The target is an ester cyclase from Nitrososphaerota.

Target sequence: MFMSAQQQAGERNVEIVRRSIQALNTGDVTKASEFMHPNYFNHESQASPERAKLRGPEEFIDTVRKLRAAFSDLHYEEQESIASNDRVVSIMLVTGRHTGDFFGIPPTGHSFSYRAAHIVRIADGKIIEHQAIRDDLRFMMQLGVIGAASPQYEPIFNAWKGMMSKGK

Starting minibinder sequence: DDDDDDDDDDDAEALRLGIRFHELVQQARFDPELQAALAKSAEAVAIFKRYFELAAKRHGDDEEFSDEEHKAGLKGMVDMMLDIASLW

A model of the two together, with the target as the first chain:
């Protein structure tokens, strides 16, 4: 029975992306170089000067480590994946609980749940590019960065005072 | 009773300011020149100051800060939001 070369490639590319999701969900980055290209570029990293310097598996490893240090029960649940040519789009439901420091936001204990689309390009059997469309506003509200007037966001308020007092 | 109604109005204002602030950060997300301009923007400074005023009122905090301290807080908040956006 015949299966198209394009269909086989698409299925293989989705499985490559699933390896990166497994690393996000477990924290096991020991095999990151098997599915992340040496020239891997995360477009999202360009938002942050320090992270913008990272390339290849090191960028992905740093991402996984930072997220899992901040969030207990972190889970990326695949809702749908679509493969076409060298690209995969994966719709994810992202959940977790804020139990560690996250870029200066002290742990609030709040749970979060938001959706994202992750757009990935595959080259040489590895992930070479990533960008995302995330529900960042929902995420920021759930973390308490937005709406800090409520009593449950007092740790955020104290972090703001700290930023002002240090005089950057 | 009027104090309770004022708290609801303050929360609504804080939410509107937070949403606008988020929009400004997202517009600058991949543009270092816009990021630097945002940290000094009169609009962004005004939003940050008012947002902090509302939060300080809620927490019963009357500590005052200089204009330079507000700008430092604004820069810290922008940098933090951009760092969060830089991950997966």
């Amino acid at each position: 029975m015949f299966m198209s070369a394009q269909q086989q490639a698409g299925e293989r590319n989705v499985e490559i992306v699933r390896r990166s999701i497994q690393a996000l969900n477990t924290g096991d980055v020991t095999k990151a170089s098997e599915f992340m290209h040496p020239n891997y570029f995360n477009h999202e990293s360009q938002a942050s000067p320090e992270r913008a310097k990272l390339r290849g598996p090191e960028e992905f490893i740093d991402t996984v480590r930072k997220l899992r240090a901040a969030f207990s029960d972190l889970h990326y649940e695949e809702q749908e994946s679509i493969a076409s040519n060298d690209r995969v789009v994966s719709i994810m439901l992202v959940t977790g609980r804020h139990t560690g420091d996250f870029f200066g936001i002290p742990p609030t204990g709040h749970s979060f749940s938001y959706r994202a689309a992750h757009i990935v390009r595959i080259a040489d059997g590895k992930i070479i590019e990533h960008q995302a469309i995330r529900d960042d506003l929902r995420f920021m509200m759930q973390l308490g960065v937005i709406g800090a007037a409520s009593p449950q966001y007092e740790p955020i308020f104290n972090a703001w005072k700290g930023m002002m007092s240090k005089g950057k | 009773d009027d104090d309770d109604d004022d708290d609801d109005d303050d929360d609504a204002e804080a939410l509107r300011l937070g949403i606008r602030f988020h929009e400004l950060v997202q517009q600058a997300r991949f543009d270092p020149e816009l990021q630097a301009a945002l940290a000094k923007s009169a609009e962004a400074v005004a939003i940050f100051k008012r947002y902090f005023e509302l939060a300080a009122k809620r927490h019963g905090d009357d500590e005052e800060f200089s204009d330079e301290e507000h700008k430092a807080g604004l820069k810290g908040m922008v940098d933090m939001m951009l760092d969060i956006a830089s991950l997966w």

Every structure and binding outcome here is a prediction from a modeled interface, and none is measured.

## Candidate 1

Problem: Does A14G/F30L/F65M confer improved recognition of the target?

Solution: No, predicted recognition worsens greatly. In the starting design, our template, binder Phe30 lies against target Glu44, Gln46 and Ala47, and binder Phe65 against target Lys161 and Met164. Binder Ala14 only grazes the target. The candidate cannot be placed reliably. Losing two aromatic rings may matter, as may a helix-loosening glycine.

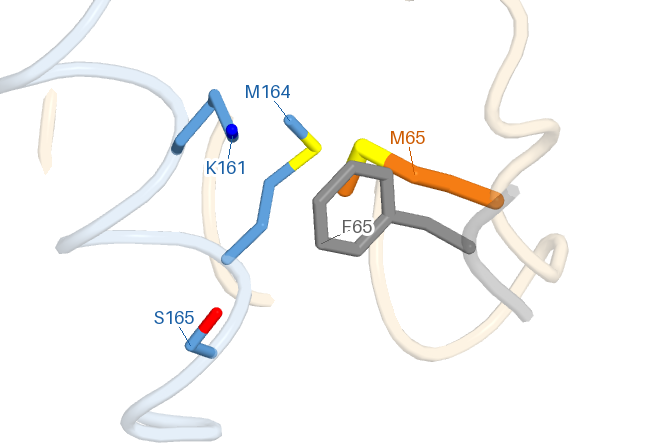
F65M, laid onto the earlier pose near target Lys161, Met164 and Ser165, with the old side chain gray, the new one orange and target residues blue. Dashes in these pictures mark polar contacts in a single prediction; the discussion ignores those that don't recur across predictions.

## Candidate 2

Problem: Is E69W/I84R/L87A tolerated without loss of affinity?

Solution: No, much predicted affinity is lost, and the binding mode becomes uncertain. Binder Glu69 normally touches target Met164. Binder Ile84 nestles among target Phe102, Phe103, Phe139 and Met140, while binder Leu87 reaches target Leu67 and the same Phe102 and Phe103. Putting a charge into this oily patch while shortening the leucine is a plausible cause.

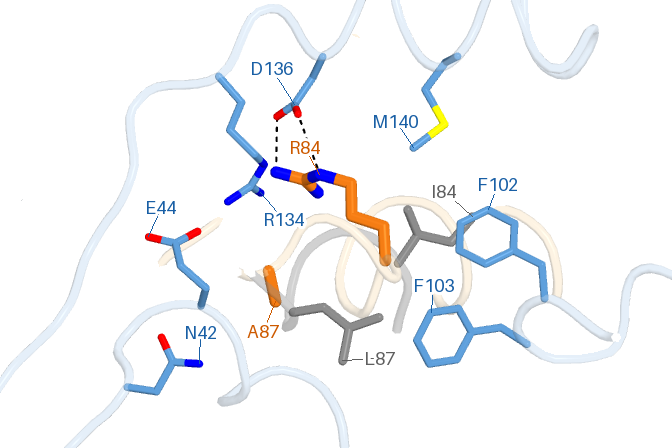
L87A and I84R with target Phe102, Phe103, Arg134 and Met140.

## Candidate 3

Problem: Should we expect D61S/E68D/A85S to leave binding intact, or change it?

Solution: Expect a large change for the worse. Binder Ser61 gives up the aspartate's salt bridge to target Lys161, and binder Ser85 lacks the backbone hydrogen bond that alanine makes to target Arg134. Binder position 68 stays out of contact. The pose shifts, taking the binder's first helix off target Leu137 and Met141, so the cost is hard to assign.

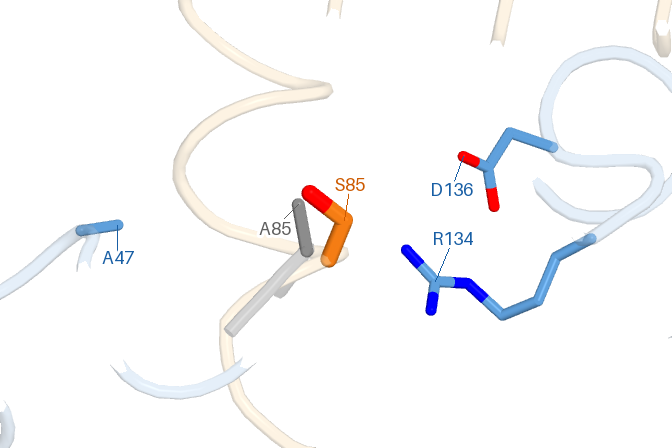
A85S with target Ala47, Arg134 and Asp136.

## Candidate 4

Problem: Briefly: H59L/H70Y/M77I and binding?

Solution: Predicted binding is badly impaired. All three binder positions change partners. Position 59 trades target Pro151, Glu154 and Phe157 for Ala159; position 70 trades target Met164 for a backbone hydrogen bond with Tyr153; position 77 trades target Trp160 for Ile146. This suggests a rearranged, poorer fit along the target's C-terminal region.

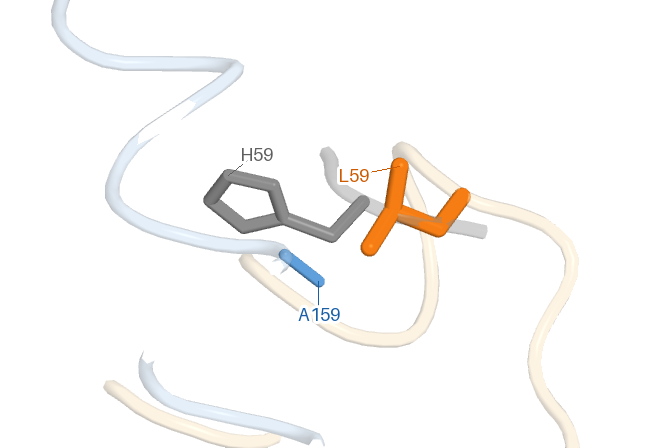
H59L near target Ala159, with the old binder laid onto the new pose.

## Candidate 5

Problem: Does R58M/E69L/M81A confer improved recognition?

Solution: No, predicted recognition falls steeply, with no dependable placement. In the template, binder Arg58 hydrogen-bonds to the backbone of target Ala149, binder Glu69 meets target Met164, and binder Met81 covers target Met140 and Val145. Methionine cannot supply arginine's hydrogen bond, and alanine covers little surface; either could contribute.

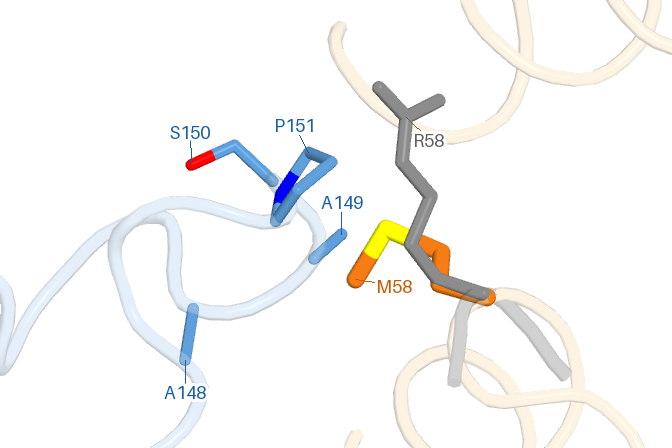
R58M, laid onto the earlier pose beside target Ala149, Ser150 and Pro151.

## Candidate 6

Problem: Is A85M tolerated without loss of affinity?

Solution: Yes, and predicted affinity even improves. Position 85, in the binder's fourth helix, keeps its backbone hydrogen bond to target Arg134 and now reaches target Met140. The long, flexible, nonpolar side chain probably buries surface that alanine leaves uncovered. Nearby, binder Gln26 gains a hydrogen bond to target Asp136 as binder His22 leaves that residue. This candidate becomes the template.

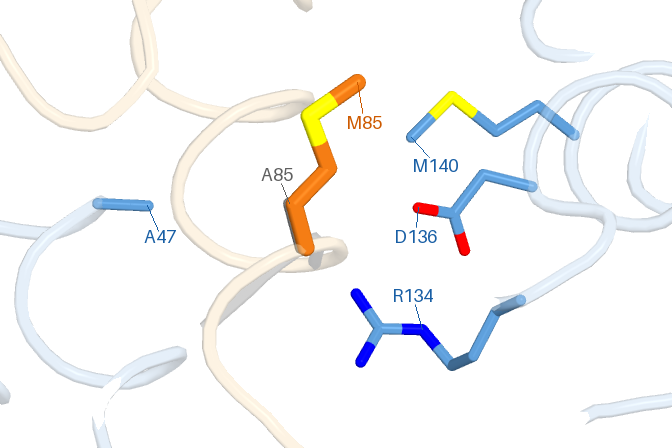
A85M with target Arg134, Asp136 and Met140.

## Candidate 7

Problem: Should we expect R29T/E63D/S86G to leave binding intact, or change it?

Solution: Expect it to become much worse, with no trustworthy pose. Binder Arg29 only brushes the target in this template, but binder Glu63 pairs with target Lys161, and binder Ser86 makes backbone hydrogen bonds to target Asn42 and Arg51. A shorter acid may strain the salt bridge, and glycine may loosen the backbone that holds those bonds.

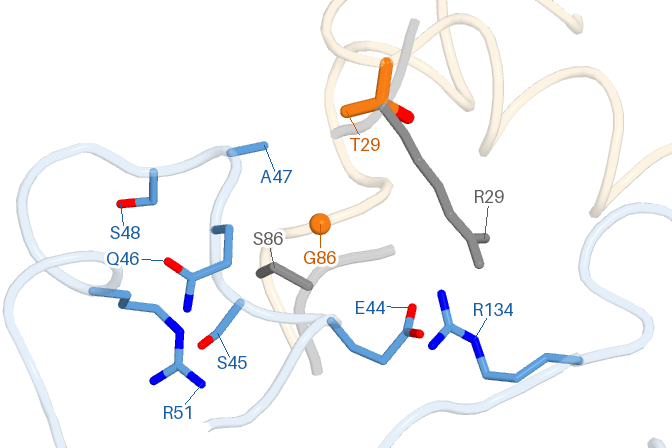
S86G and R29T with target Glu44, Ser45, Ala47 and Arg51.

## Candidate 8

Problem: Briefly: I84M and binding?

Solution: No appreciable effect is predicted. Binder Met84 keeps isoleucine's contacts with target Phe102, Phe139 and Met140 and extends to Ile105 and Val145. The patch apparently accepts either nonpolar shape, though extra contacts bring no gain. The template keeps Ile84.

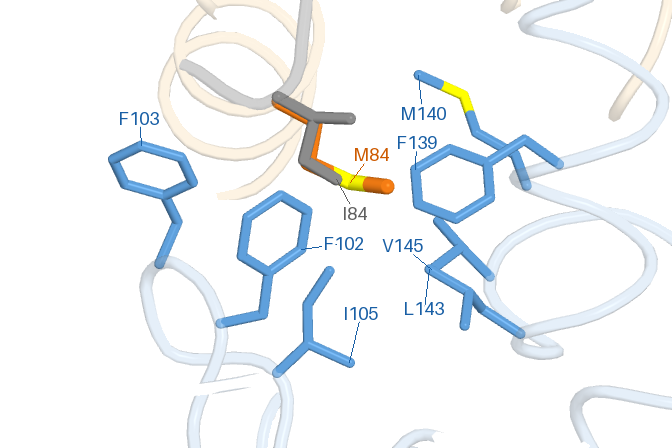
I84M among target Phe102, Ile105, Phe139, Met140 and Val145.

## Candidate 9

Problem: Does A55V confer improved recognition?

Solution: No; predicted recognition is essentially unaffected. In the binder's third helix, Ala55 touches target Phe157, whereas valine touches target Ala148. One small nonpolar contact seems to stand in for another, and the template keeps alanine.

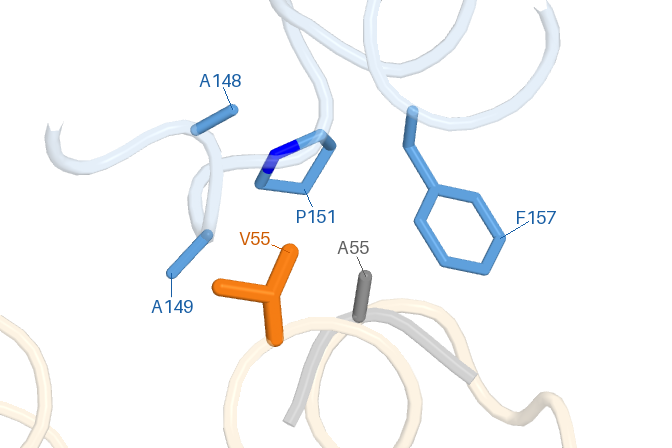
A55V with target Ala148, Ala149 and Phe157.

## Candidate 10

Problem: Is L15V/S86V/L87A tolerated without loss of affinity?

Solution: No, predicted affinity drops sharply. Binder Val15 loses leucine's contact with target Met141. Binder Val86 rests against target Glu44, without serine's backbone bonds to Asn42 and Arg51. Binder Ala87 no longer reaches target Phe102 or Phe103, and binder Phe30 also loses its contacts. Both candidates containing L87A fare poorly, which suggests that leucine's bulk matters, although neither isolates it.

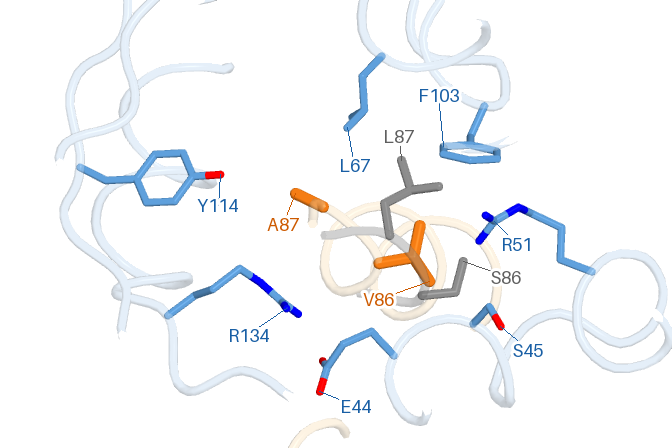
L87A and S86V with target Glu44, Arg51, Leu67 and Phe103.

## Candidate 11

Problem: Should we expect L54M/M81Q/L82W to leave binding intact, or change it?

Solution: Expect a change for the worse. The replaced binder positions keep their partners: 54 has none, 81 meets target Met140 and Val145, and 82 meets target Ala47. Glutamine, however, sets a polar amide against nonpolar surface, which may be costly. Binder Leu15 also leaves target Met141, and binder Leu87 exchanges its backbone bond to target Arg134 for one to Asn42.

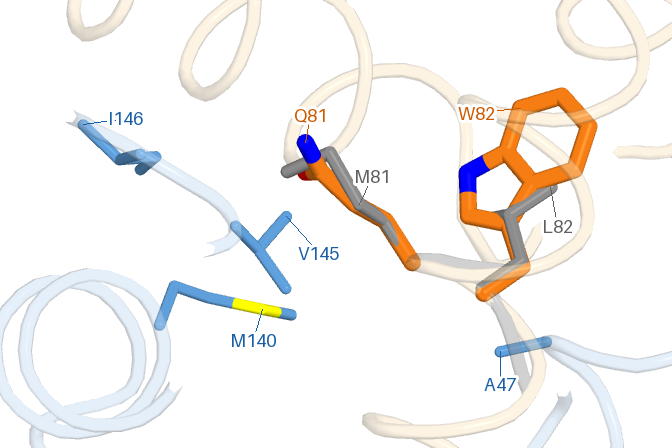
M81Q and L82W with target Ala47, Met140 and Val145.

## Candidate 12

Problem: Briefly: A14L/R58E/S86N and binding?

Solution: The predicted impairment is severe, and the pose is unresolved. Binder Ala14 has no regular partner in the template, while binder Arg58 leans on target Pro151 and binder Ser86 fits against target Ser45 and Arg51. Glycine, valine and now asparagine at 86 all accompany large losses. Serine may suit a tight site, but other replacements confound every test.

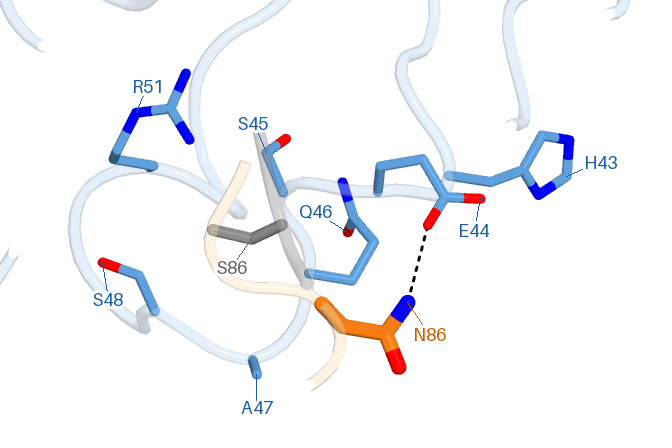
S86N with target Glu44, Ser45, Ser48 and Arg51.

## Candidate 13

Problem: Does Q35F confer improved recognition?

Solution: No, predicted recognition worsens. Gln35, in the binder's second helix, hydrogen-bonds to the backbone of target Ala47. Phenylalanine cannot make that bond and finds no lasting contact in exchange. Since it is the only replacement, the lost polar interaction is a likely explanation.

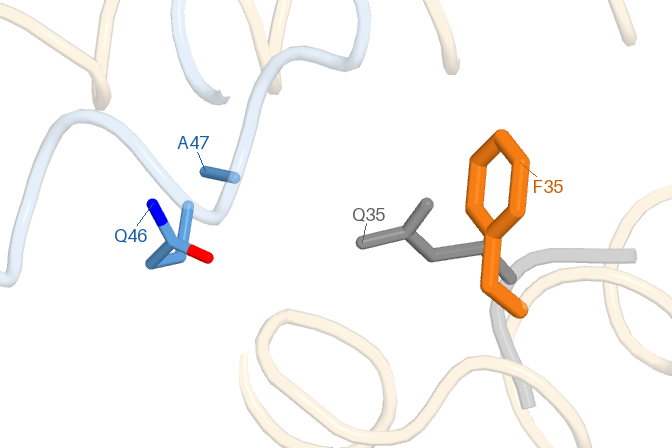
Q35F beside target Gln46 and Ala47.

## Candidate 14

Problem: Is H22F/D79K/M80V tolerated without loss of affinity?

Solution: Yes, and computed affinity rises. Binder His22 touches target Leu137 and Ile146; phenylalanine keeps Leu137 and meets Asp136 and Met140 instead of Ile146. Binder Lys79 forms a salt bridge with target Glu50, where aspartate has no partner. Binder Val80 retains target Ile105 but gives up Val145, and binder Gln26 loses its bond to target Asp136.

A more hydrophobic ring and a complementary charge plausibly outweigh these losses, though their shares cannot be separated. All three replacements join Met85 in the new template.

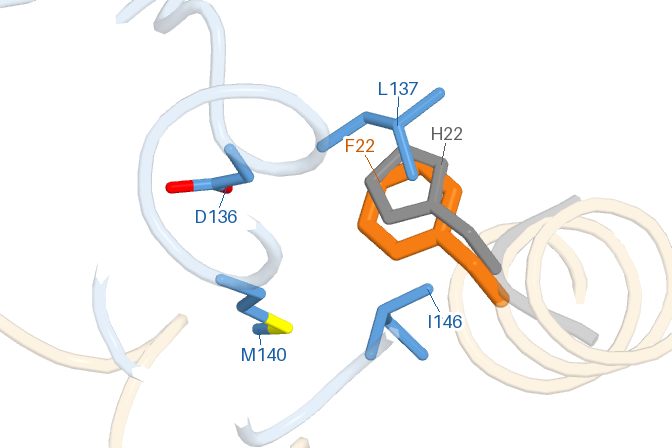
H22F with target Asp136, Leu137, Met140 and Ile146.

## Candidate 15

Problem: Should we expect W88G to leave binding intact, or change it?

Solution: Expect it to stay about intact. The binder's terminal Trp88 sits among target Leu24, Phe60, Thr63, His118 and His130, with hydrogen bonds to Tyr40 and Tyr76. Glycine offers only a backbone bond to target His130. The contacts do not explain why so much can go at so little cost. The template retains Trp88.

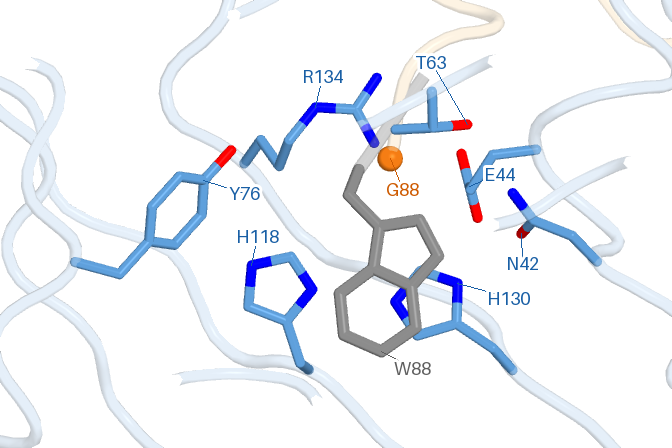
W88G with target Thr63, Tyr76, His118 and His130.

## Candidate 16

Problem: Briefly: E69D and binding?

Solution: Predicted binding hardly changes. Binder Asp69 still touches target Met164 and adds a salt bridge to Lys168, the last residue of the target sequence. An ion pair at a probably mobile chain end may be worth little. The template keeps Glu69.

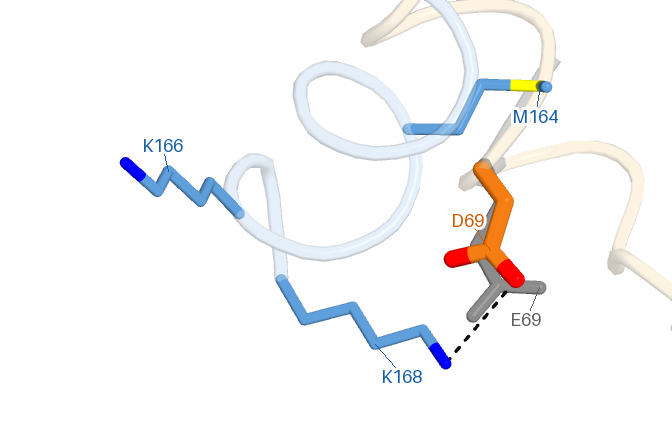
E69D with target Met164, Lys166 and Lys168.

## Candidate 17

Problem: Does F52I/E69D/K71A confer improved recognition?

Solution: No; modeled recognition is about the same. Binder Ile52 keeps phenylalanine's contacts with target Phe157 and Met164 but loses Lys161. Binder Asp69 touches target Met164, this time without the salt bridge, and binder position 71 remains out of contact. An aliphatic side chain seems sufficient at 52 in this combination. The template is unchanged.

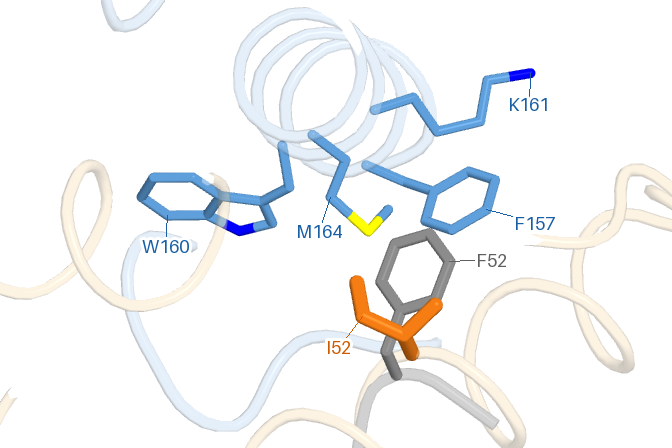
F52I with target Phe157, Trp160, Lys161 and Met164.

## Candidate 18

Problem: Is R29L/D83Y/W88N tolerated without loss of affinity?

Solution: No, predicted affinity declines. Binder Leu29 settles against target Ala47, which arginine only skims. Binder Tyr83 escapes aspartate's like-charge encounter with target Glu50 and reaches Arg51, Lys66 and Phe102, but forfeits the hydrogen bond to Ser48. Binder Asn88 loses tryptophan's broad packing, bonding to target Tyr76 and Arg134.

Because glycine is tolerated at 88, losing the ring is an unlikely explanation by itself. The bulky tyrosine may disturb its neighbors: binder Ile84 leaves target Phe103, and binder Ser86 loses a hydrogen bond to target Arg51.

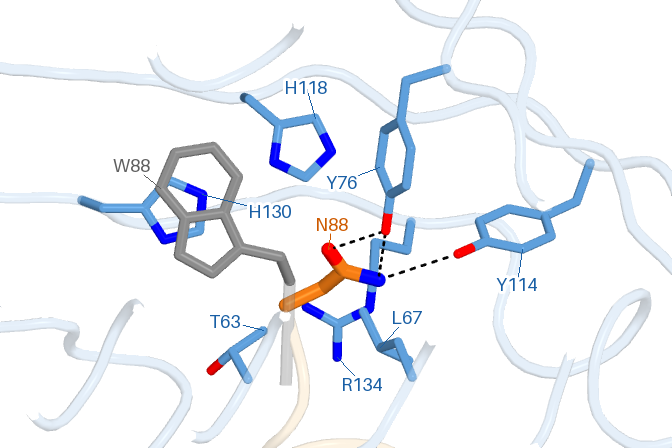
W88N with target Tyr76, His118, His130 and Arg134.

## What the predictions favor

The best design is candidate 14, which carries H22F/D79K/M80V/A85M. It has a confidently modeled interface and better predicted binding than the start.

Final sequence: DDDDDDDDDDDAEALRLGIRFFELVQQARFDPELQAALAKSAEAVAIFKRYFELAAKRHGDDEEFSDEEHKAGLKGMVKVMLDIMSLW

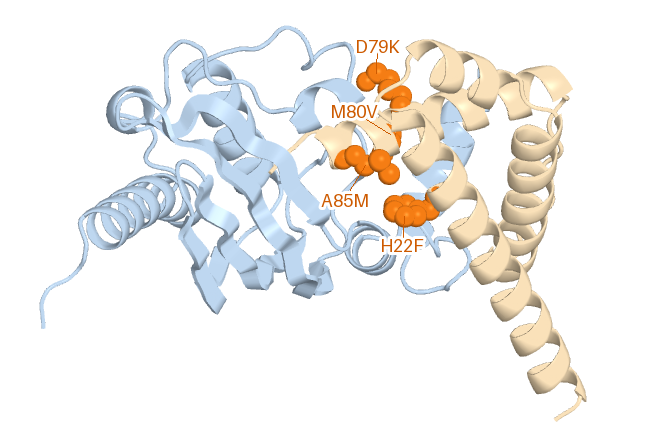
The whole final complex, with the target pale blue, the binder pale orange and side chains that differ from the start as orange spheres.

The predictions favor nonpolar coverage around target Met140 and the neighboring Phe102 and Phe103. Methionine at binder position 85 is the one improvement isolated. Binder position 84 accepts isoleucine or methionine, while Phe22, Met81 and Leu87 are supported only by combined replacements.

Around this patch, the favored binder offers polar partners: Gln35 for the backbone of target Ala47 and, less certainly, Lys79 for target Glu50, Asp83 for target Ser48 and Ser86 for target Arg51.

A second surface, around target Phe157, Trp160 and Met164, is covered by binder positions 52, 59, 65 and 77, with binder Asp61 and Glu63 pairing with target Lys161. Conservative replacements at binder positions 52, 55 and 69 make little predicted difference, as does removing the Trp88 side chain.

The clearest thing to avoid is trading the binder's Gln35 hydrogen bond for a nonpolar ring. Combined replacements also caution against charge at binder position 84, a small or polar residue at 81, alanine at 87, and replacing Arg58 or Ser86.